The target is a TIGR01244 family phosphatase from Euryhalocaulis.

Target sequence: MSDFRRLSDSFSASPQLAKADFQAARDQGFAMIINNRPDNEEPGQMSSAEARAETEAAGLAYESIPMEPGQVTPEMVAKMGACVENAGGPVLAYCRSGTRSTMLWALSQAGSGKMNAEQLSGAAQSAGYDLSPLKPQLEAMSAQAKS

Starting minibinder sequence: SEEELALYSLMFFLFRVWLEEDHPGKPLKDLSREEVREYMAEYPERQGLPEYFEGVVEYYERWLEEQQ

Predicted complex (target, then binder):
Amino acid sequence: MSDFRRLSDSFSASPQLAKADFQAARDQGFAMIINNRPDNEEPGQMSSAEARAETEAAGLAYESIPMEPGQVTPEMVAKMGACVENAGGPVLAYCRSGTRSTMLWALSQAGSGKMNAEQLSGAAQSAGYDLSPLKPQLEAMSAQAKS
Amino acid sequence: SEEELALYSLMFFLFRVWLEEDHPGKPLKDLSREEVREYMAEYPERQGLPEYFEGVVEYYERWLEEQQ
């Protein structure tokens, strides 16, 4: 059974997708899958090439924005935001647990001014992701976006 | 300052992501303060600037108190 965790009308995060999840994402109305997981984090992990093939076979757009644990760049955040804005429908992003996907999404939304830190933290909490340690960064980005 | 607080929160969150990926059976809440300091010292090059290390530890300790 798929574990797609809704964060907004346009974005859901998930743990590592299994093969059956790609069709399930199509059936649930997603337009795009984003893979935030670098290749070779675990033995037997579905590679980005395999994930692209599964995504495209399901009729969805695919993008890879790999984030090594502990390493975020402004470019990753900008690309996440662009994908969410331009996908033409809801986006599903995944990594090992969904935490990196949720973080990148939250940073992108705070930086664009679309959602504030309380909205982002609350949405993440409802989906089972704890962004409470990140709230000061989200507040600073939201405040900067508004001024 | 607010800029320093934001930076420490980001660095701490990234540390937590790194820790949970390398040690998935050991959530941060289960570690002693000494164990967290040992892992923070082990955390790769993003922790290579000593002047930020104590600020991140202080932020972690404040955050931990708020979770109670």

All structures and binding effects described here are computed predictions, and none is an experimental measurement.

The first variant makes the edits E2A+W63M in the starting design, which serves as the initial template. Binder Glu2, in helix 1, has no steady target contact, while Trp63, in helix 3, hydrogen bonds to target Ser132 and rests against Pro133. Predicted affinity rises, and the variant becomes the template. Ala2 makes no steady contact either, and Met63 keeps Pro133 but loses the hydrogen bond. Elsewhere, binder Glu21 gains a hydrogen bond to target Ser97 and is no longer close to the like-charged target Glu41. This variant alone cannot show which edit helps.

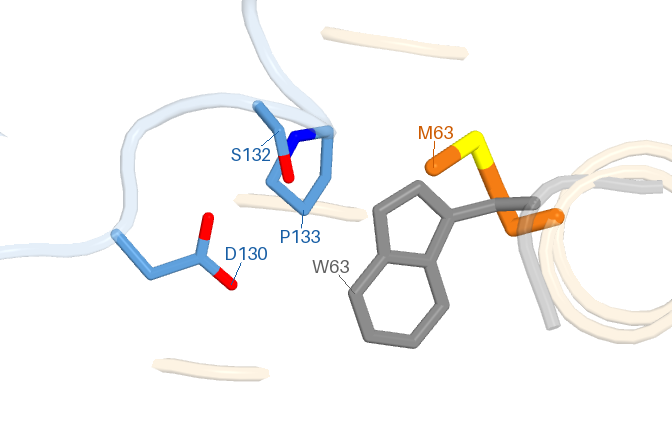
W63M beside target Asp130, Ser132 and Pro133, with the old side chain gray, the new one orange and target residues blue. Dashes in these pictures mark polar contacts in a single prediction; the text counts only contacts that most of the models share.

E21P replaces a helix 1 glutamate that forms a salt bridge with target Arg100, hydrogen bonds to Ser97, and meets Arg96 through both packing and a backbone hydrogen bond. The variant is expected to be a much weaker binder, and it cannot be placed reliably on the target. Losing the carboxylate that suits this arginine-rich patch is the likely cause, and proline may also distort the helix.

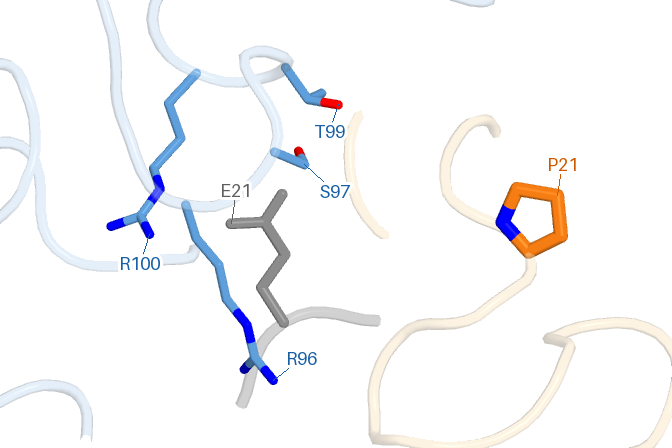
E21P laid onto the template's pose, with target Arg96, Ser97, Thr99 and Arg100.

A6Q+F12Y changes two helix 1 residues: Ala6 only grazes target Pro136, Gln137 and Ala140, and Phe12 lies against Pro133. Predicted affinity falls. Gln6 hydrogen bonds to target Gln137 and contacts Ala140, and Tyr12 keeps Pro133, but binder Tyr59 loses its contact with target Pro136. An added hydrogen bond does not guarantee a gain, though the cost here cannot be assigned to either edit.

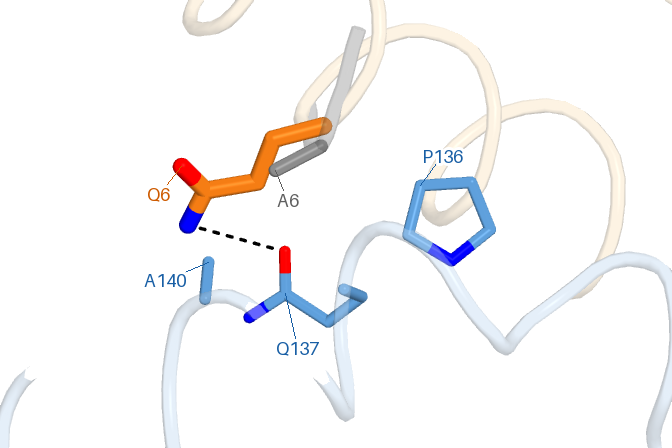
A6Q with target Pro136, Gln137 and Ala140.

L10F puts an aromatic ring in place of a helix 1 leucine that leans on target Gln137. Predicted affinity falls sharply, and no dependable bound arrangement emerges. The larger, more rigid side chain probably does not fit the space that leucine fills between the two proteins.

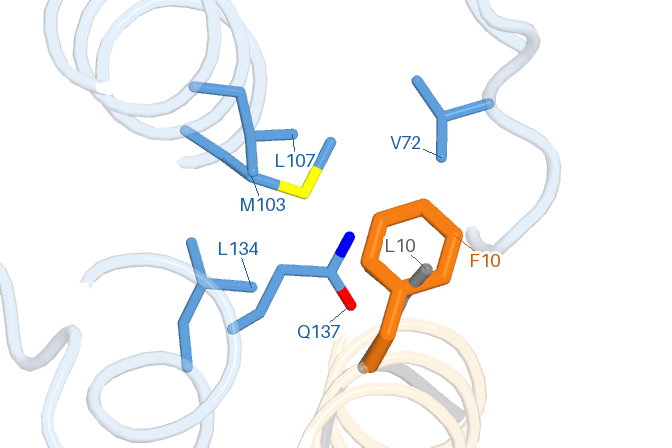
L10F with target Val72, Met103, Leu107, Leu134 and Gln137.

In F13W+E21K, the first edit enlarges Phe13, which sits in a largely hydrophobic patch formed by target Thr99, Met103, Leu131, Pro133 and Leu134. The second reverses the charge of the binder residue paired with target Arg100. This variant is expected to be a far weaker binder, and its position on the target is uncertain. Lysine facing arginines could be enough to explain that, so the effect of tryptophan remains unknown.

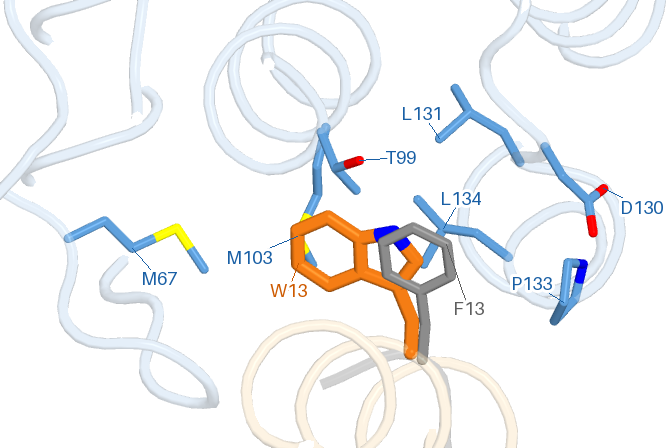
F13W laid onto the template's pose, with target Met67, Thr99, Met103, Asp130, Leu131, Pro133 and Leu134.

L7N+F12Y alters Leu7, a helix 1 residue that just brushes target Gln137, and again Phe12, beside target Pro133. The result is a fall in predicted affinity. Both new residues keep the old contacts, which therefore offer no explanation. Tyr12 is common to this variant and A6Q+F12Y, making its hydroxyl a suspect, but asparagine is also a poorer helix former than leucine.

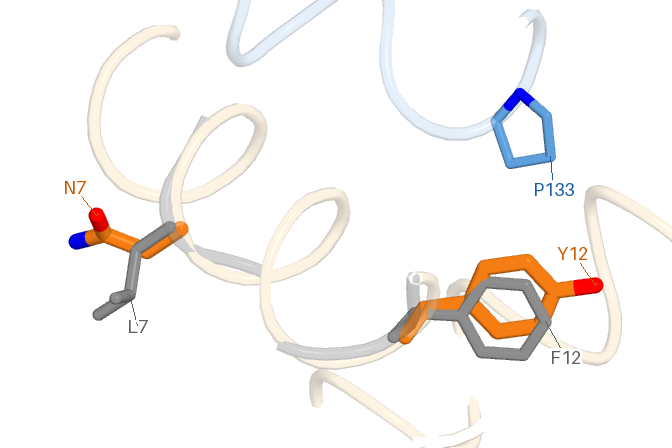
F12Y and L7N, with target Pro133.

A6G+S9Y removes the methyl group of Ala6, at the edge of the interface, and enlarges Ser9, which touches target Pro136 and hydrogen bonds to the backbone of Gln137. Predicted affinity drops steeply, with no trustworthy model of the complex. Tyrosine may be too large where a serine reaches the target's backbone, and glycine may loosen helix 1. The two effects cannot be separated.

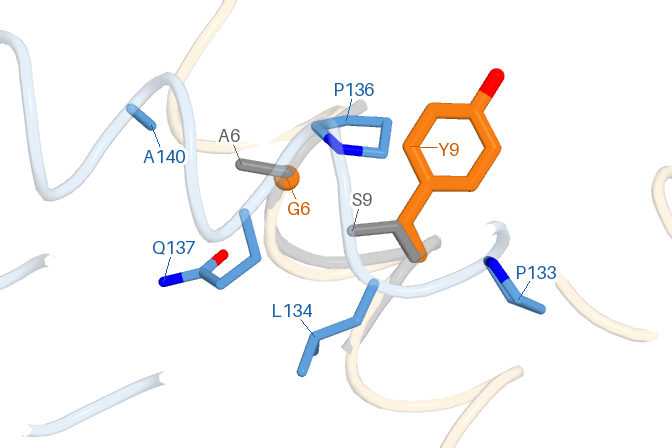
S9Y and A6G, with target Pro133, Leu134, Pro136, Gln137 and Ala140.

E21V puts a small hydrophobic residue in place of the glutamate that engages target Arg96, Ser97 and Arg100. A much weaker binder is expected. Val21 touches only target Pro69, and binder Tyr43 picks up packing against target Gly70. These contacts apparently cannot replace the salt bridge and hydrogen bonds, which suggests that the loss with proline was about more than helix shape.

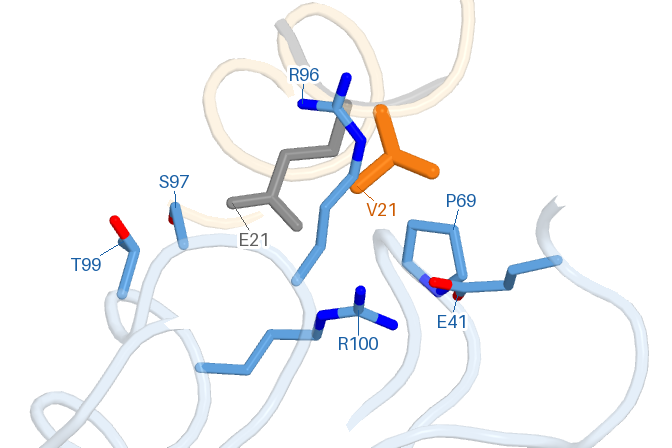
E21V with target Glu41, Pro69, Arg96, Ser97, Thr99 and Arg100.

L5R+E21Y adds a charge at Leu5, which rests on target Pro136 near the start of helix 1, and swaps Glu21, the partner of target Arg100, for an aromatic residue. Predicted affinity falls a long way, and the binder finds no well-defined position. Tyrosine can hydrogen bond but cannot supply the negative charge, which may account for the loss without any contribution from Arg5.

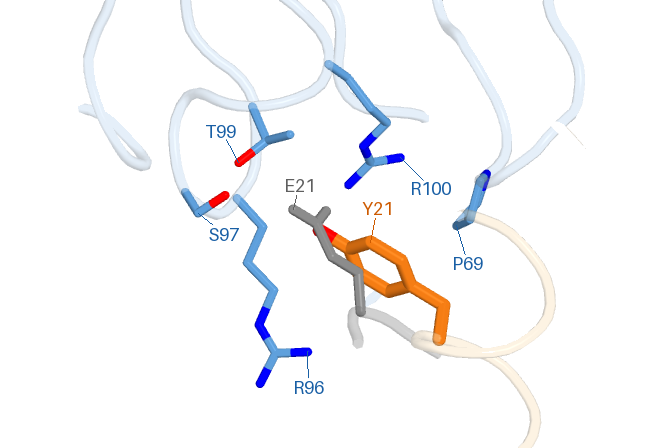
E21Y with target Pro69, Arg96, Ser97, Thr99 and Arg100.

W18F shrinks a helix 1 tryptophan that makes only glancing contact with target Pro69 and Gly70. The variant is expected to be a far weaker binder. Phe18 does settle against Pro69, so the target contacts do not explain the loss. One possibility is that the larger ring supports the binder's own fold next to the interface.

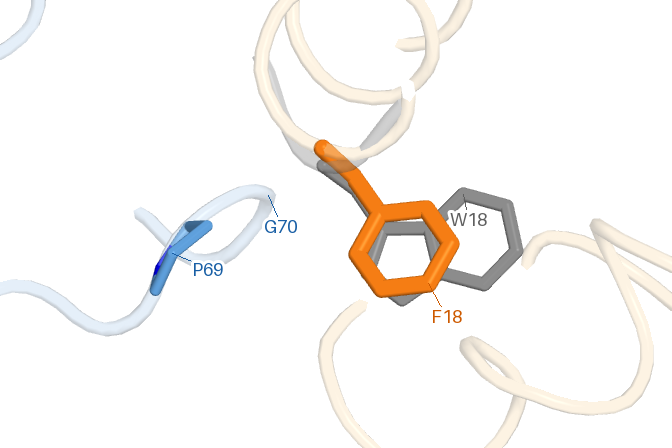
W18F with target Pro69 and Gly70.

M63W returns the starting residue to helix 3, where Met63 lies against target Pro133. This variant is expected to be a stronger binder, and it becomes the template, with Ala2 retained. Trp63 keeps the Pro133 contact and restores the hydrogen bond to target Ser132. Tryptophan probably suits the spot because it offers both a flat face for the proline and a ring NH for the serine. The first variant's gain thus appears to have come from E2A, in spite of W63M.

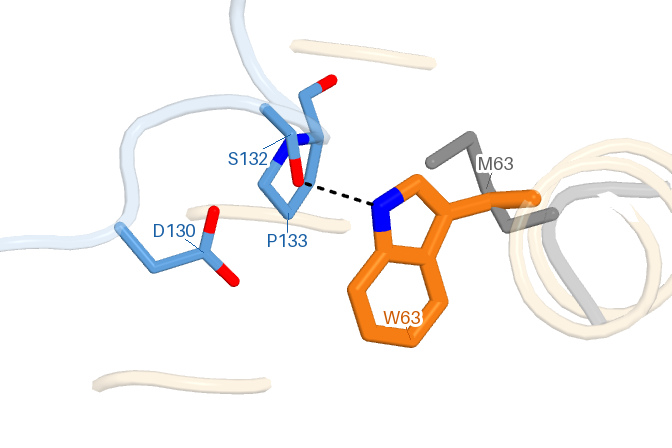
M63W with target Asp130, Ser132 and Pro133.

E21V+E61K replaces two glutamates. In the current template, Glu21 hydrogen bonds to target Ser97 and pairs with Arg100, while Glu61, in helix 3, has no steady target contact. Predicted affinity falls heavily. Val21 reaches only target Pro69, and Lys61 makes no lasting contact. Binder Trp18 gains contact with Pro69 as Asp22 loses it, and binder Arg16 no longer lies against target Pro133. The missing carboxylate at position 21 is again the likeliest cause.

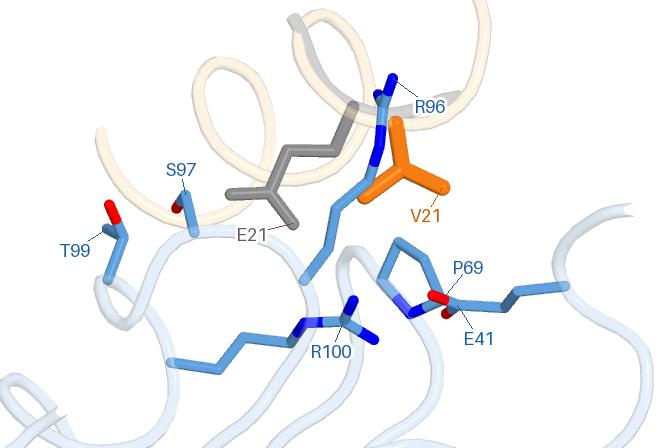
E21V with target Glu41, Pro69, Arg96, Ser97, Thr99 and Arg100.

D22Y exchanges a small acidic residue in helix 1, touching target Pro69, for a large aromatic one. A steep fall in predicted affinity follows. Tyr22 still touches Pro69, but the contacts of binder Glu21 change: it loses its hydrogen bond to target Ser97, gains Pro69 and a salt bridge with Arg96, and comes close to the negatively charged target Glu41. The bulky neighbor may push Glu21 into a less favorable position.

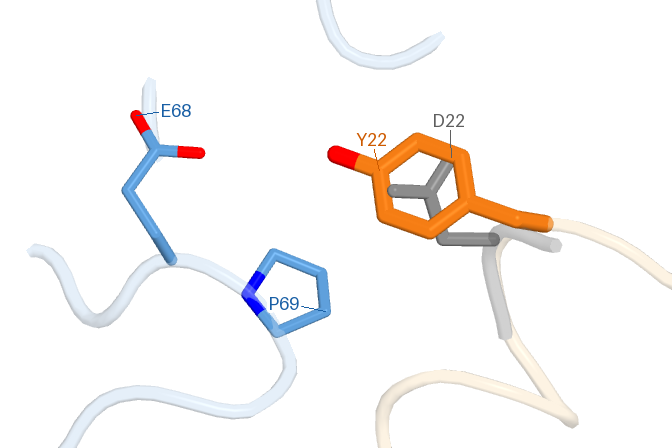
D22Y with target Glu68 and Pro69.

E21V is now made alone in the Trp63 template, removing the side chain that links to target Ser97 and Arg100. Once more, the variant is expected to be a much weaker binder. Val21 contacts target Pro69, binder Asp22 loses that contact, and binder Arg16 loses its hydrogen bond to the backbone of target Asp130. The valine is therefore enough to cause a large predicted loss without E61K.

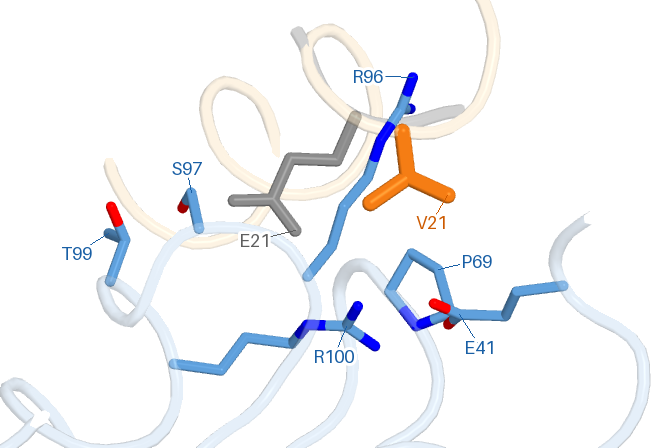
E21V with target Glu41, Pro69, Arg96, Ser97, Thr99 and Arg100.

V17T+F53L adds a hydroxyl at Val17, which sits against target Pro69 and Arg100, and trims Phe53, a helix 3 residue with no steady target contact. Predicted affinity falls. Thr17 keeps both of valine's partners, Leu53 stays off the target, and binder Glu21 gains contact with Pro69. A polar group may be costly in this packed spot, or the smaller residue at 53 may support the fold less well.

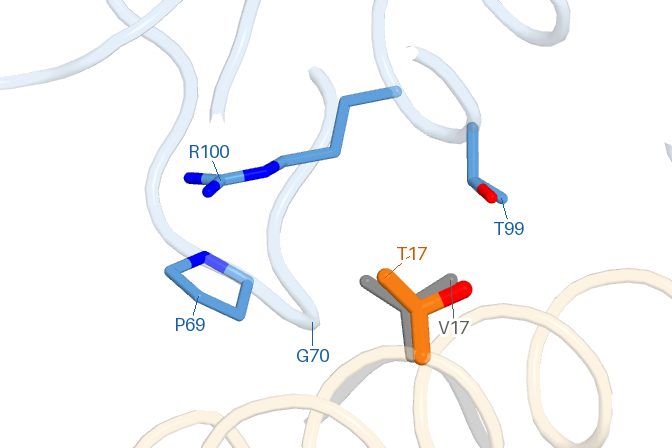
V17T with target Pro69, Gly70, Thr99 and Arg100.

V56I lengthens a helix 3 valine that makes no steady contact with the target. Predicted affinity is essentially unchanged, and the template keeps Val56. Ile56 makes no steady contact either, and the binder seems to accommodate one more carbon in a similar branched side chain.

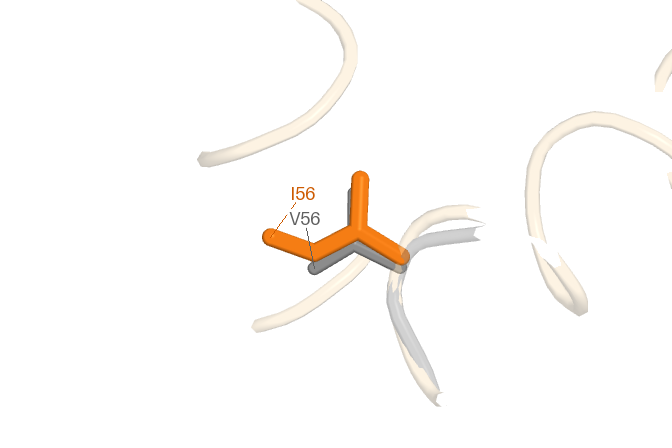
V56I, with no target residue close enough to be drawn.

E45R reverses the charge of a binder loop residue that lies against target Gln71. The variant is expected to be a weaker binder. Arg45 has no steady target contact, while binder Glu21 gains one with target Pro69. Losing the loop's contact with Gln71 is a plausible reason, although the change in charge may also matter.

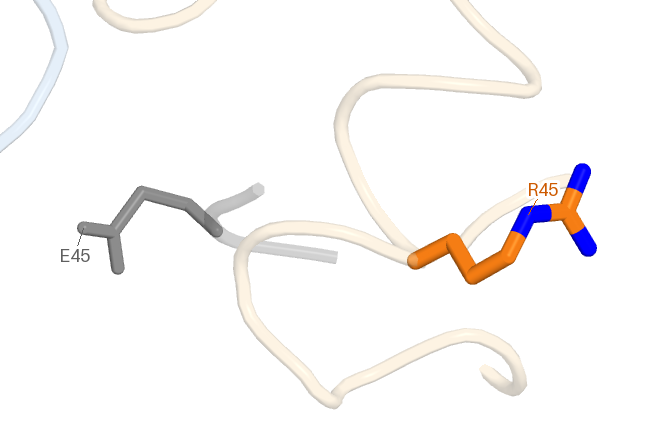
E45R with the template laid onto the variant's pose, and no target residue close enough to be drawn.

The best design is the template produced by M63W, which differs from the start only by E2A. It is expected to be a much stronger binder than the starting design, and its interface is modelled with confidence. Position 2 has no steady target contact, so the gain has no direct explanation in the contacts.

Final sequence: SAEELALYSLMFFLFRVWLEEDHPGKPLKDLSREEVREYMAEYPERQGLPEYFEGVVEYYERWLEEQQ

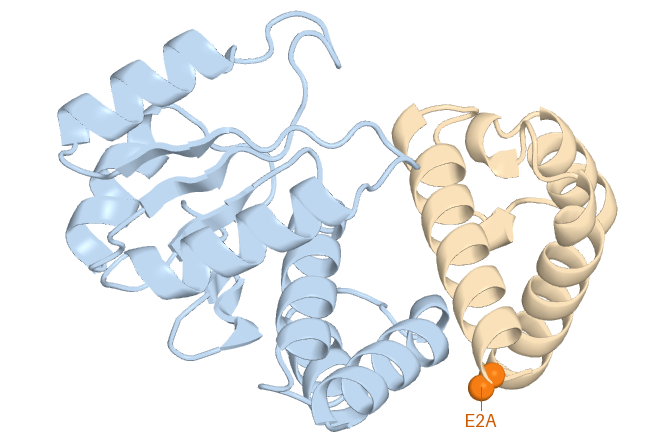
The final complex, with the target pale blue, the binder pale orange and the side chain that differs from the start as orange spheres.

Against this target, the predictions favor a binder whose helix 1 combines hydrophobic packing with well-placed charges. The clearest preference is for glutamate at binder position 21, facing target Ser97 and Arg100, since every variant that replaces it has much lower predicted affinity. Phe13 occupies the hydrophobic patch around target Met103 and Leu134, Leu14 meets Gly70, Val72 and Met103, and Arg16 pairs with Asp130, although none of these binder residues was edited alone. Leu5, a small Ser9 and Leu10 line target Pro136 and Gln137, and Val17 sits against Pro69 and Arg100.

Around target Pro133, the modelled interface uses the binder's aromatic Phe12, Tyr59 and Trp63, with tryptophan favored over methionine, probably for its hydrogen bond to Ser132. In the binder's loop, Tyr43 hydrogen bonds to the backbone of target Gly70, and Glu45 touches Gln71. The predictions also favor alanine over glutamate at position 2 and tryptophan at 18, despite little or no target contact. They argue against phenylalanine at 10 or 18, tyrosine at 22, arginine at 45 and, above all, losing the negative charge at 21.